# A nanobody against Legionella excisionase

A tryptophan in a loop of Legionella excisionase, our target, is the landmark of this binding site: side chains from the nanobody's CDR1, CDR3 and framework all gather around it. Every binding effect and structure described here is computed rather than measured.

Target sequence: MTKEQYFSREHPRYIPVPNWDIHYEWPSKSALRNLIFHKKTNGFDKVVVKVGKRVLINEAAFFEWVANQGKGV

Starting nanobody: ELQLVESGGGLVQAGGSLTVSCAASGRFSSGLLMGWSRQAPGKERELVAGIIFPDLIDYADSVKGRFTISRDNAKNTLYLQMNSLKPEDTAMYYCAALVFRELDDEKAEVERYWGQGTQVTVSG

Folding the sequences together gives this model.
């Protein structure tokens, strides 16, 4: 079964961390919180956006970050 | 374009071990996030384990310490080693993938792929 979801990098969707599981099966909220906790060392600072007290995931940036994890030396 | 085929399911006694495999075939141009989900009769599908290459691993609380996810990128195969199996682990186990695909410099997409599932039955 195949699904498609298009992204615009200019106008990305921002998903609150508690709502991630509405859209995607993984990573879990716990895994996302762990990534955010280490964001200054794992590159996730490019993915997380704060709007006031809310912590949001830039959806397109998340998948771009995933794509870059396999590009080690 | 990506195809996922699970194998390795079967009947096992409580306390036993079993490894299920997922062979991924086809091409993708960008990132791949893979994982295992399961669905027991009369229940909703639930996340079991996920992996972001190379080693960012995510487990459901119900399987932590008992299950191990791994991926062999050379064979394009995802594994789930299941130890200390319990009757409540009985389910159809599905391999799944999220494929990030760049269309051009402004647009990208995410595609979801599911395998057909492999049955794991734990007796006792």
């Amino acid at each position: 079964m195949t699904k498609e979801q298009y992204f615009s990098r200019e106008h990305p969707r921002y998903i609150p961390v508690p709502n991630w599981d509405i859209h995607y099966e993984w990573p879990s909220k716990s895994a996302l919180r762990n990534l955010i906790f280490h964001k200054k060392t794992n590159g996730f600072d490019k993915v997380v956006v704060k709007v006031g007290k809310r912590v949001l995931i830039n959806e397109a940036a998340f998948f771009e970050w995933v794509a870059n994890q396999g590009k080690g030396v | 374009e990506l195809q996922l085929v699970e194998s390795g399911g079967g009947l096992v006694q409580a306390g036993g071990s079993l490894t299920v495999s997922c062979a991924a075939s086809g091409r993708f141009s960008s990132g791949l996030l893979m994982g295992w989900s399961r669905q027991a009769p009369g229940k909703e599908r639930e996340l079991v384990a996920g992996i972001i290459f190379p080693d960012l691993i995510d487990y459901a609380d119900s399987v932590k310490g008992r299950f191990t996810i791994s991926r062999d990128n050379a064979k394009n195969t995802l594994y789930l080693q299941m130890n200390s199996l319990k009757p409540e682990d009985t389910a159809m186990y599905y391999c799944a993938a999220l494929v990030f695909r760049e269309l051009d410099d402004e647009k990208a997409e995410v595609e979801r792929y599911w395998g057909q599932g492999t049955q794991v039955t734990v007796s006792g």

Numbering runs sequentially along each chain and follows no antibody scheme.

That tryptophan is the target's Trp26. Nearby, a target helix presents a hydrophobic face made of Phe62, Phe63, Trp65 and Val66. The target's N-terminal strand offers an edge along which the binder's CDR3 forms backbone hydrogen bonds, from target Lys3 to Arg9 just beyond the strand. Each trial mutates the best binder so far, called the baseline.

## Trial 1: Glutamate 106 to arginine

Predicted binding after changing glutamate 106 to arginine is about the same. This CDR3 residue bonds to target Arg9 backbone to backbone, whichever side chain it carries. Arginine adds a salt bridge with target Glu10, but such a pair may barely repay the cost of shedding water. The baseline stays.

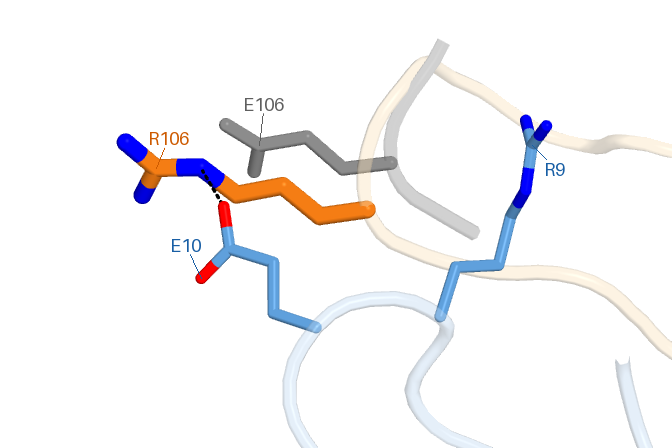
Glutamate 106 to arginine, with the old side chain in gray, the new one in orange, and target Arg9 and Glu10 in blue. Here and below, any dashes link polar atoms that lie close in one sampled model; the text follows the consensus of the predictions, so the two can differ.

## Trial 2: Leucine 33 to tryptophan, valine 110 to leucine, arginine 112 to leucine

With leucine 33 to tryptophan, valine 110 to leucine and arginine 112 to leucine, engagement with the target is expected to fade sharply. In the baseline, Leu33 of CDR1 rests against target Trp26, Phe62 and Val66, while Val110 and Arg112 of CDR3 pair with the target strand. The variant cannot be placed reliably, so its contacts are unknown. Crowding by tryptophan is plausible, but no single mutation can be blamed, and all are dropped.

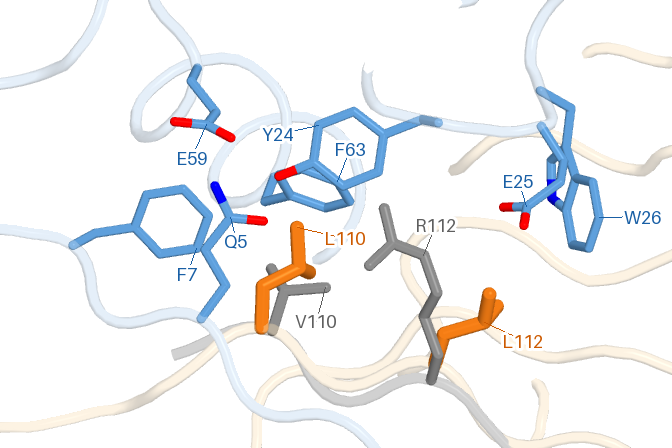
Arginine 112 to leucine and valine 110 to leucine, overlaid on the baseline's pose near target Gln5, Phe7, Tyr24 and Phe63.

## Trial 3: Leucine 103 to valine

When leucine 103 to valine is modeled, the complex is essentially unaffected. Either side chain at this CDR3 position lies against target Tyr6, suggesting that a smaller aliphatic group covers the ring adequately. The baseline keeps leucine.

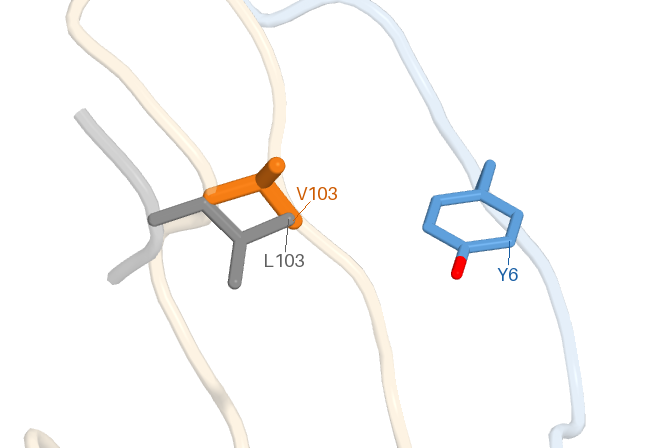
Leucine 103 to valine beside target Tyr6.

## Trial 4: Glutamate 109 to lysine

Here we examine glutamate 109 to lysine, which enhances predicted binding. Glu109 in CDR3 holds a negative charge close to target Glu4. Lysine turns that repulsion into a salt bridge and also leans on target Tyr6, as its long hydrocarbon stem allows. Elsewhere, binder Ala49 gains a backbone hydrogen bond to target Trp26, and binder Ala108 meets target Arg9. Charge complementarity is the likeliest explanation, and Lys109 enters the baseline.

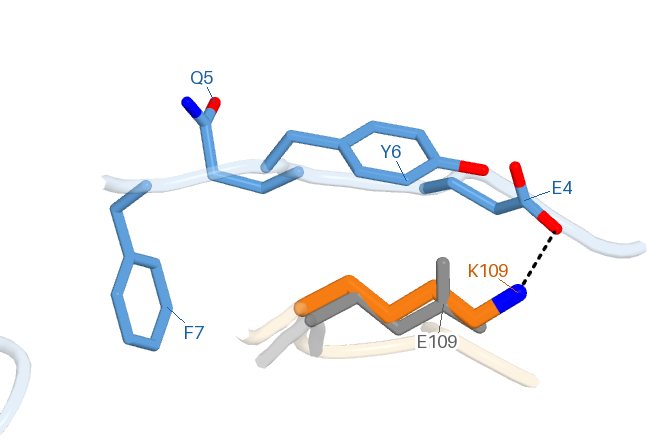
Glutamate 109 to lysine along target Glu4, Gln5, Tyr6 and Phe7.

## Trial 5: Valine 110 to tyrosine

For valine 110 to tyrosine, the model expects binding to fall. Val110 in CDR3 pairs with the backbone of target Gln5 and tucks against target Phe7 and Phe63. Tyrosine keeps these contacts and reaches target Tyr24. However, although a salt bridge appears elsewhere, binder Ala49, Ala108 and Arg112 lose contacts with target Trp26, Arg9 and Lys3, respectively. The ring may fit only by displacing its surroundings, and valine stays.

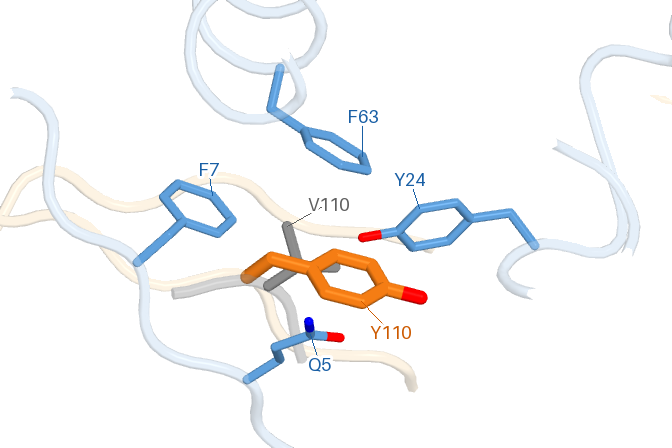
Valine 110 to tyrosine among target Gln5, Phe7, Tyr24 and Phe63.

## Trial 6: Valine 110 to alanine

Computed binding after changing valine 110 to alanine is reduced. Alanine preserves the backbone pairing and still touches target Phe63, but falls short of target Phe7. The bond from binder Ala49 to target Trp26 also disappears. Together with the tyrosine result, this suggests a space suited to a modest hydrophobic side chain. Valine is retained.

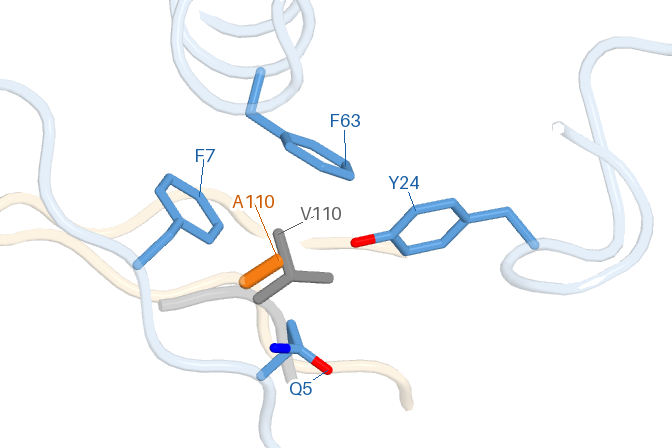
Valine 110 to alanine among target Gln5, Phe7, Tyr24 and Phe63.

## Trial 7: Leucine 56 to methionine

With leucine 56 to methionine, predicted engagement remains steady. Leu56 in CDR2 touches target Leu35, and methionine extends to target Ala31 as well. The cost of ordering a more flexible side chain may cancel the added contact. The baseline is unchanged.

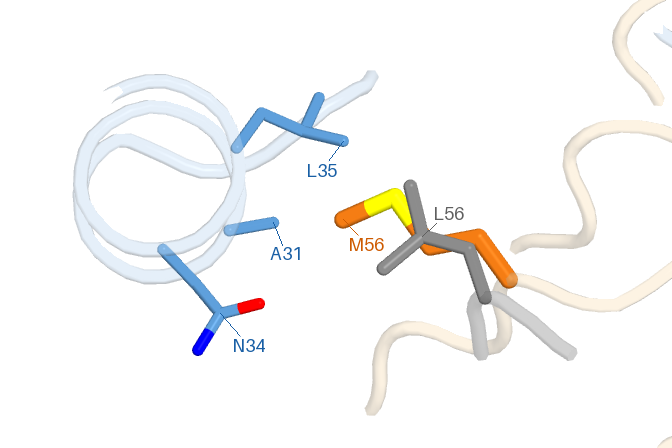
Leucine 56 to methionine near target Ala31, Asn34 and Leu35.

## Trial 8: Leucine 33 to phenylalanine

When leucine 33 to phenylalanine is modeled, the complex is destabilized. In the current baseline, this CDR1 leucine nestles against target Phe62, Phe63 and Val66. Phenylalanine gives up the helix and touches only target Trp26, which loses its hydrogen bond with binder Ala49. Both residues are hydrophobic, so the difficulty probably lies in the size and shape of the ring. Leucine stays.

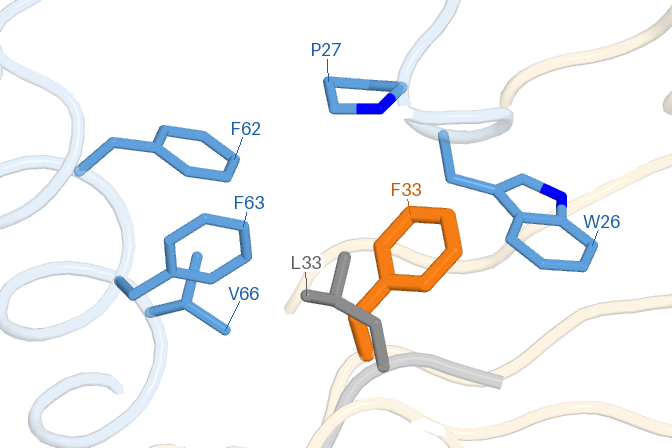
Leucine 33 to phenylalanine with target Trp26, Phe62, Phe63 and Val66.

## Trial 9: Arginine 112 to glutamate

Here the mutation is arginine 112 to glutamate, and it enhances computed binding. Arg112 in CDR3 pairs with the backbone of target Lys3 and reaches target His23 and Tyr24. Glutamate lets go of the latter two but extends the backbone pairing to target Thr2. In the binder's framework, Ser37 and Leu47 gain hydrogen bonds to target Glu25, and Ser37 meets target Trp26, while binder Ala108 loses some contact with target Phe7. An acid plausibly sits more comfortably than a base beside target Lys3. Glu112 is carried forward.

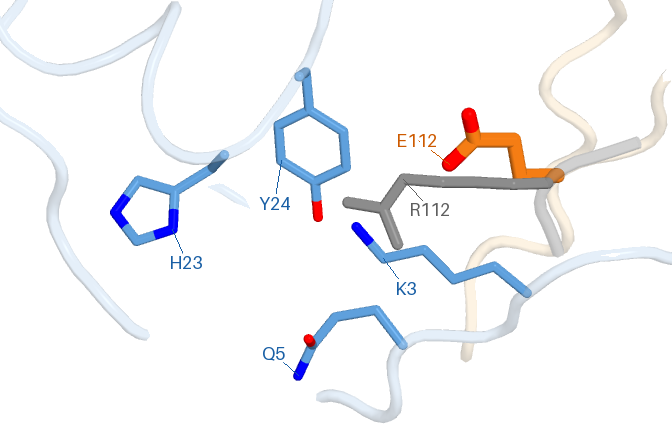
Arginine 112 to glutamate near target Lys3, Gln5, His23 and Tyr24.

## Trial 10: Leucine 56 to isoleucine

For leucine 56 to isoleucine, the model expects binding to rise. In this baseline the CDR2 residue lies against target Leu35 and Trp65, and isoleucine has the same partners, so the contacts do not explain the gain. Ile56 joins the baseline.

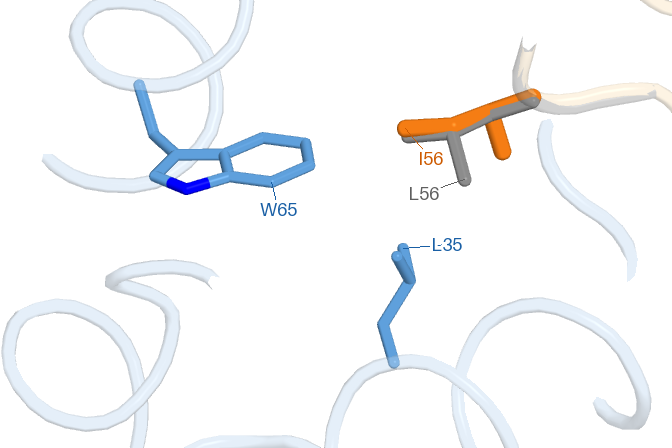
Leucine 56 to isoleucine beside target Leu35 and Trp65.

## Trial 11: Leucine 33 to isoleucine, aspartate 58 to glutamate, glutamate 106 to arginine

After leucine 33 to isoleucine, aspartate 58 to glutamate and glutamate 106 to arginine, predicted binding is improved. Ile33 in CDR1 keeps target Trp26 and Phe62 and adds Val66. Glu58 in CDR2, one methylene longer than aspartate, preserves the hydrogen bonds to target Ser28 and spreads over Pro27 and Ser28 as well as Ala31. Arg106 in CDR3 removes a negative charge from beside target Glu10.

CDR2 gives up some contacts, including that of Ile56 with target Leu35. Arg106 alone makes little difference on the starting design, but we cannot apportion credit on this baseline. All three mutations are kept.

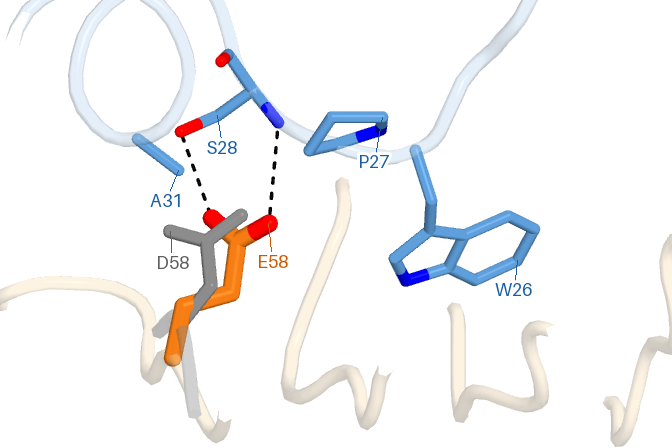
Aspartate 58 to glutamate with target Trp26, Pro27, Ser28 and Ala31.

## Trial 12: Lysine 109 to glutamate

With lysine 109 to glutamate, engagement is predicted to fade greatly. This reversal in CDR3 replaces the salt bridge to target Glu4 with like charges, and a new hydrogen bond to target Tyr6 apparently cannot compensate. Binder Leu98 also leaves target Phe63, and binder Asp105 loses its bond to target Arg9. The swap favors lysine in both directions, which strengthens the electrostatic interpretation. Lys109 stays.

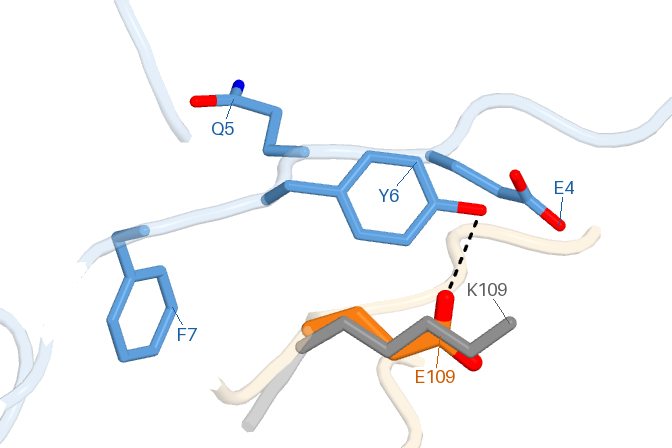
Lysine 109 to glutamate along target Glu4, Gln5, Tyr6 and Phe7.

## Trial 13: Isoleucine 33 to tyrosine

When isoleucine 33 to tyrosine is modeled, the complex is strongly destabilized. Like phenylalanine at this CDR1 position, tyrosine touches only target Trp26, abandoning Phe62 and Val66. The binder's framework loosens too: Leu47 no longer rests on target Glu25 and Ser28, and Ala49 loses its bond to target Trp26. An aromatic ring again seems unable to settle against the helix. Isoleucine is retained.

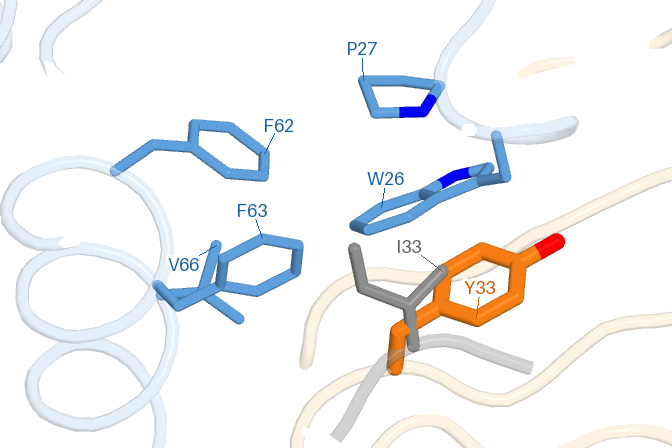
Isoleucine 33 to tyrosine with target Trp26, Phe62, Phe63 and Val66.

## Trial 14: Lysine 107 to glutamine

Here we consider lysine 107 to glutamine, which leaves predicted binding about the same. Either residue at this CDR3 position only grazes target Phe7 and Arg9, so there is probably little to gain or lose. The baseline keeps lysine.

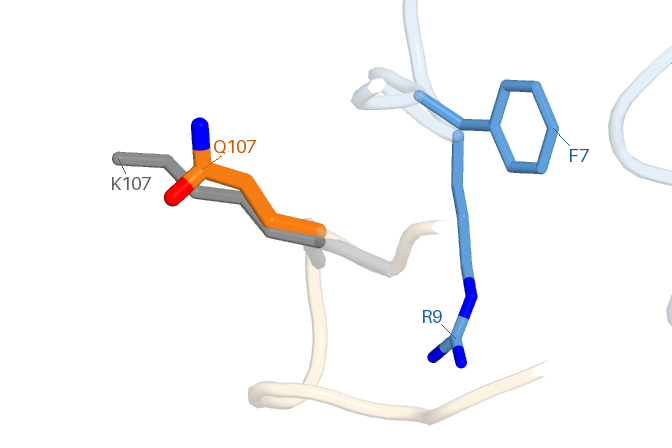
Lysine 107 to glutamine near target Phe7 and Arg9.

## Trial 15: Arginine 106 to tyrosine

For arginine 106 to tyrosine, the model expects binding to hold. Tyrosine maintains the backbone bond to target Arg9 and the contact with target Glu10. Neither single substitution at this CDR3 position has much effect, suggesting that its backbone does the work. Arg106 remains.

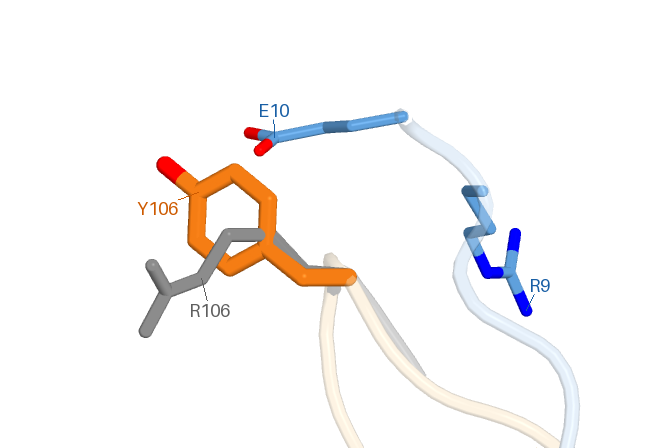
Arginine 106 to tyrosine beside target Arg9 and Glu10.

## Trial 16: Glycine 31 to asparagine, glycine 50 to arginine, phenylalanine 100 to tyrosine

After glycine 31 to asparagine, glycine 50 to arginine and phenylalanine 100 to tyrosine, computed binding is greatly reduced. In the baseline, Gly31 of CDR1 skims target Val66 and Ala67, Gly50 of CDR2 skims target Trp26, and Phe100 of CDR3 sits among target Phe7, Phe63, Glu64 and Ala67. No dependable arrangement emerges for the variant. Arginine may lack room beside the target's tryptophan, but this trial cannot separate the three mutations. None is kept.

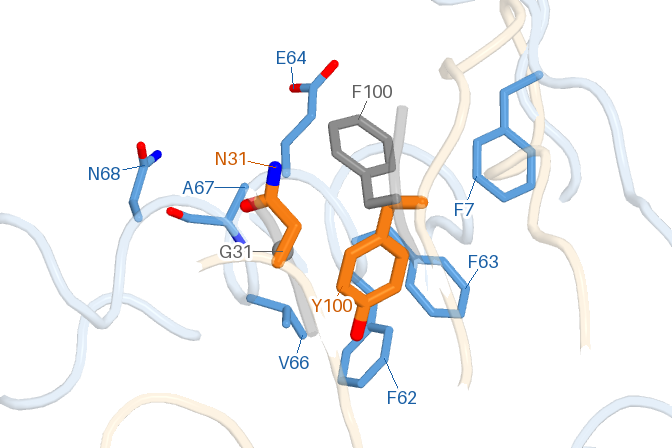
Phenylalanine 100 to tyrosine and glycine 31 to asparagine, overlaid on the baseline's pose near target Phe7, Phe63, Glu64, Val66 and Ala67.

## Trial 17: Phenylalanine 100 to leucine, glutamate 112 to serine, tyrosine 113 to phenylalanine

With phenylalanine 100 to leucine, glutamate 112 to serine and tyrosine 113 to phenylalanine, all in CDR3, engagement is expected to weaken sharply. Leu100 still meets target Phe7 and Phe63 but misses Glu64 and Ala67. Ser112 loses the backbone pairing with target Thr2 and the salt bridge that glutamate makes with target Lys3 in this baseline. The ring at 113 shifts from target Met1 to Thr2, and binder Leu47 releases target Glu25 and Ser28. Any of these changes could contribute, and the baseline stands.

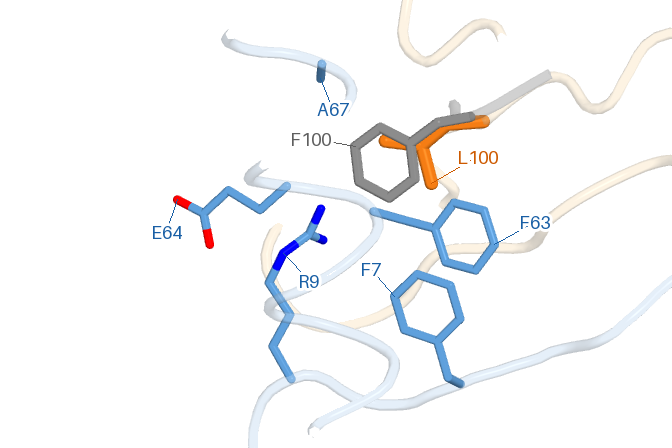
Phenylalanine 100 to leucine among target Phe7, Arg9, Phe63, Glu64 and Ala67.

## The resulting design

The best design is the baseline established in trial 11, predicted to bind far better than the start and modeled with a confident interface. It carries leucine 33 to isoleucine, leucine 56 to isoleucine, aspartate 58 to glutamate, glutamate 106 to arginine, glutamate 109 to lysine and arginine 112 to glutamate.

Final sequence: ELQLVESGGGLVQAGGSLTVSCAASGRFSSGLIMGWSRQAPGKERELVAGIIFPDIIEYADSVKGRFTISRDNAKNTLYLQMNSLKPEDTAMYYCAALVFRELDDRKAKVEEYWGQGTQVTVSG

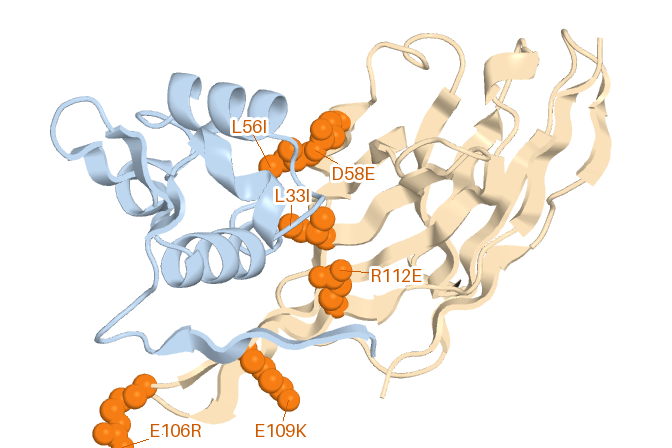
The whole final complex, with the target in pale blue, the binder in pale orange and the side chains that differ from the start as orange spheres.

## What this target wants from a binder

Along the target's N-terminal strand, the predictions favor a CDR3 that pairs with the backbone and complements the charges: lysine at binder position 109 opposite target Glu4, and glutamate at 112 opposite target Lys3. Between them, valine at 110 fits against target Phe7 and Phe63 better than alanine or tyrosine. Binder positions 103, 106 and 107 tolerate the substitutions tried.

On the hydrophobic face, the predictions favor branched aliphatic residues: leucine or isoleucine at binder position 33, and isoleucine at 56 against target Trp65. The best design also has Phe100 spanning the target's strand and helix, and Glu58 bonding to target Ser28, although neither position is tested alone. Its framework residues Ser37, Arg45, Leu47 and Ala49 hold the target loop at Glu25 and Trp26.

The predictions argue against an acid facing target Glu4, against aromatic rings at binder positions 33 and 110, and, less certainly, against bulk at binder position 50 beside target Trp26. Extra contacts alone do not reliably improve predicted binding; matching charge and shape is the better guide.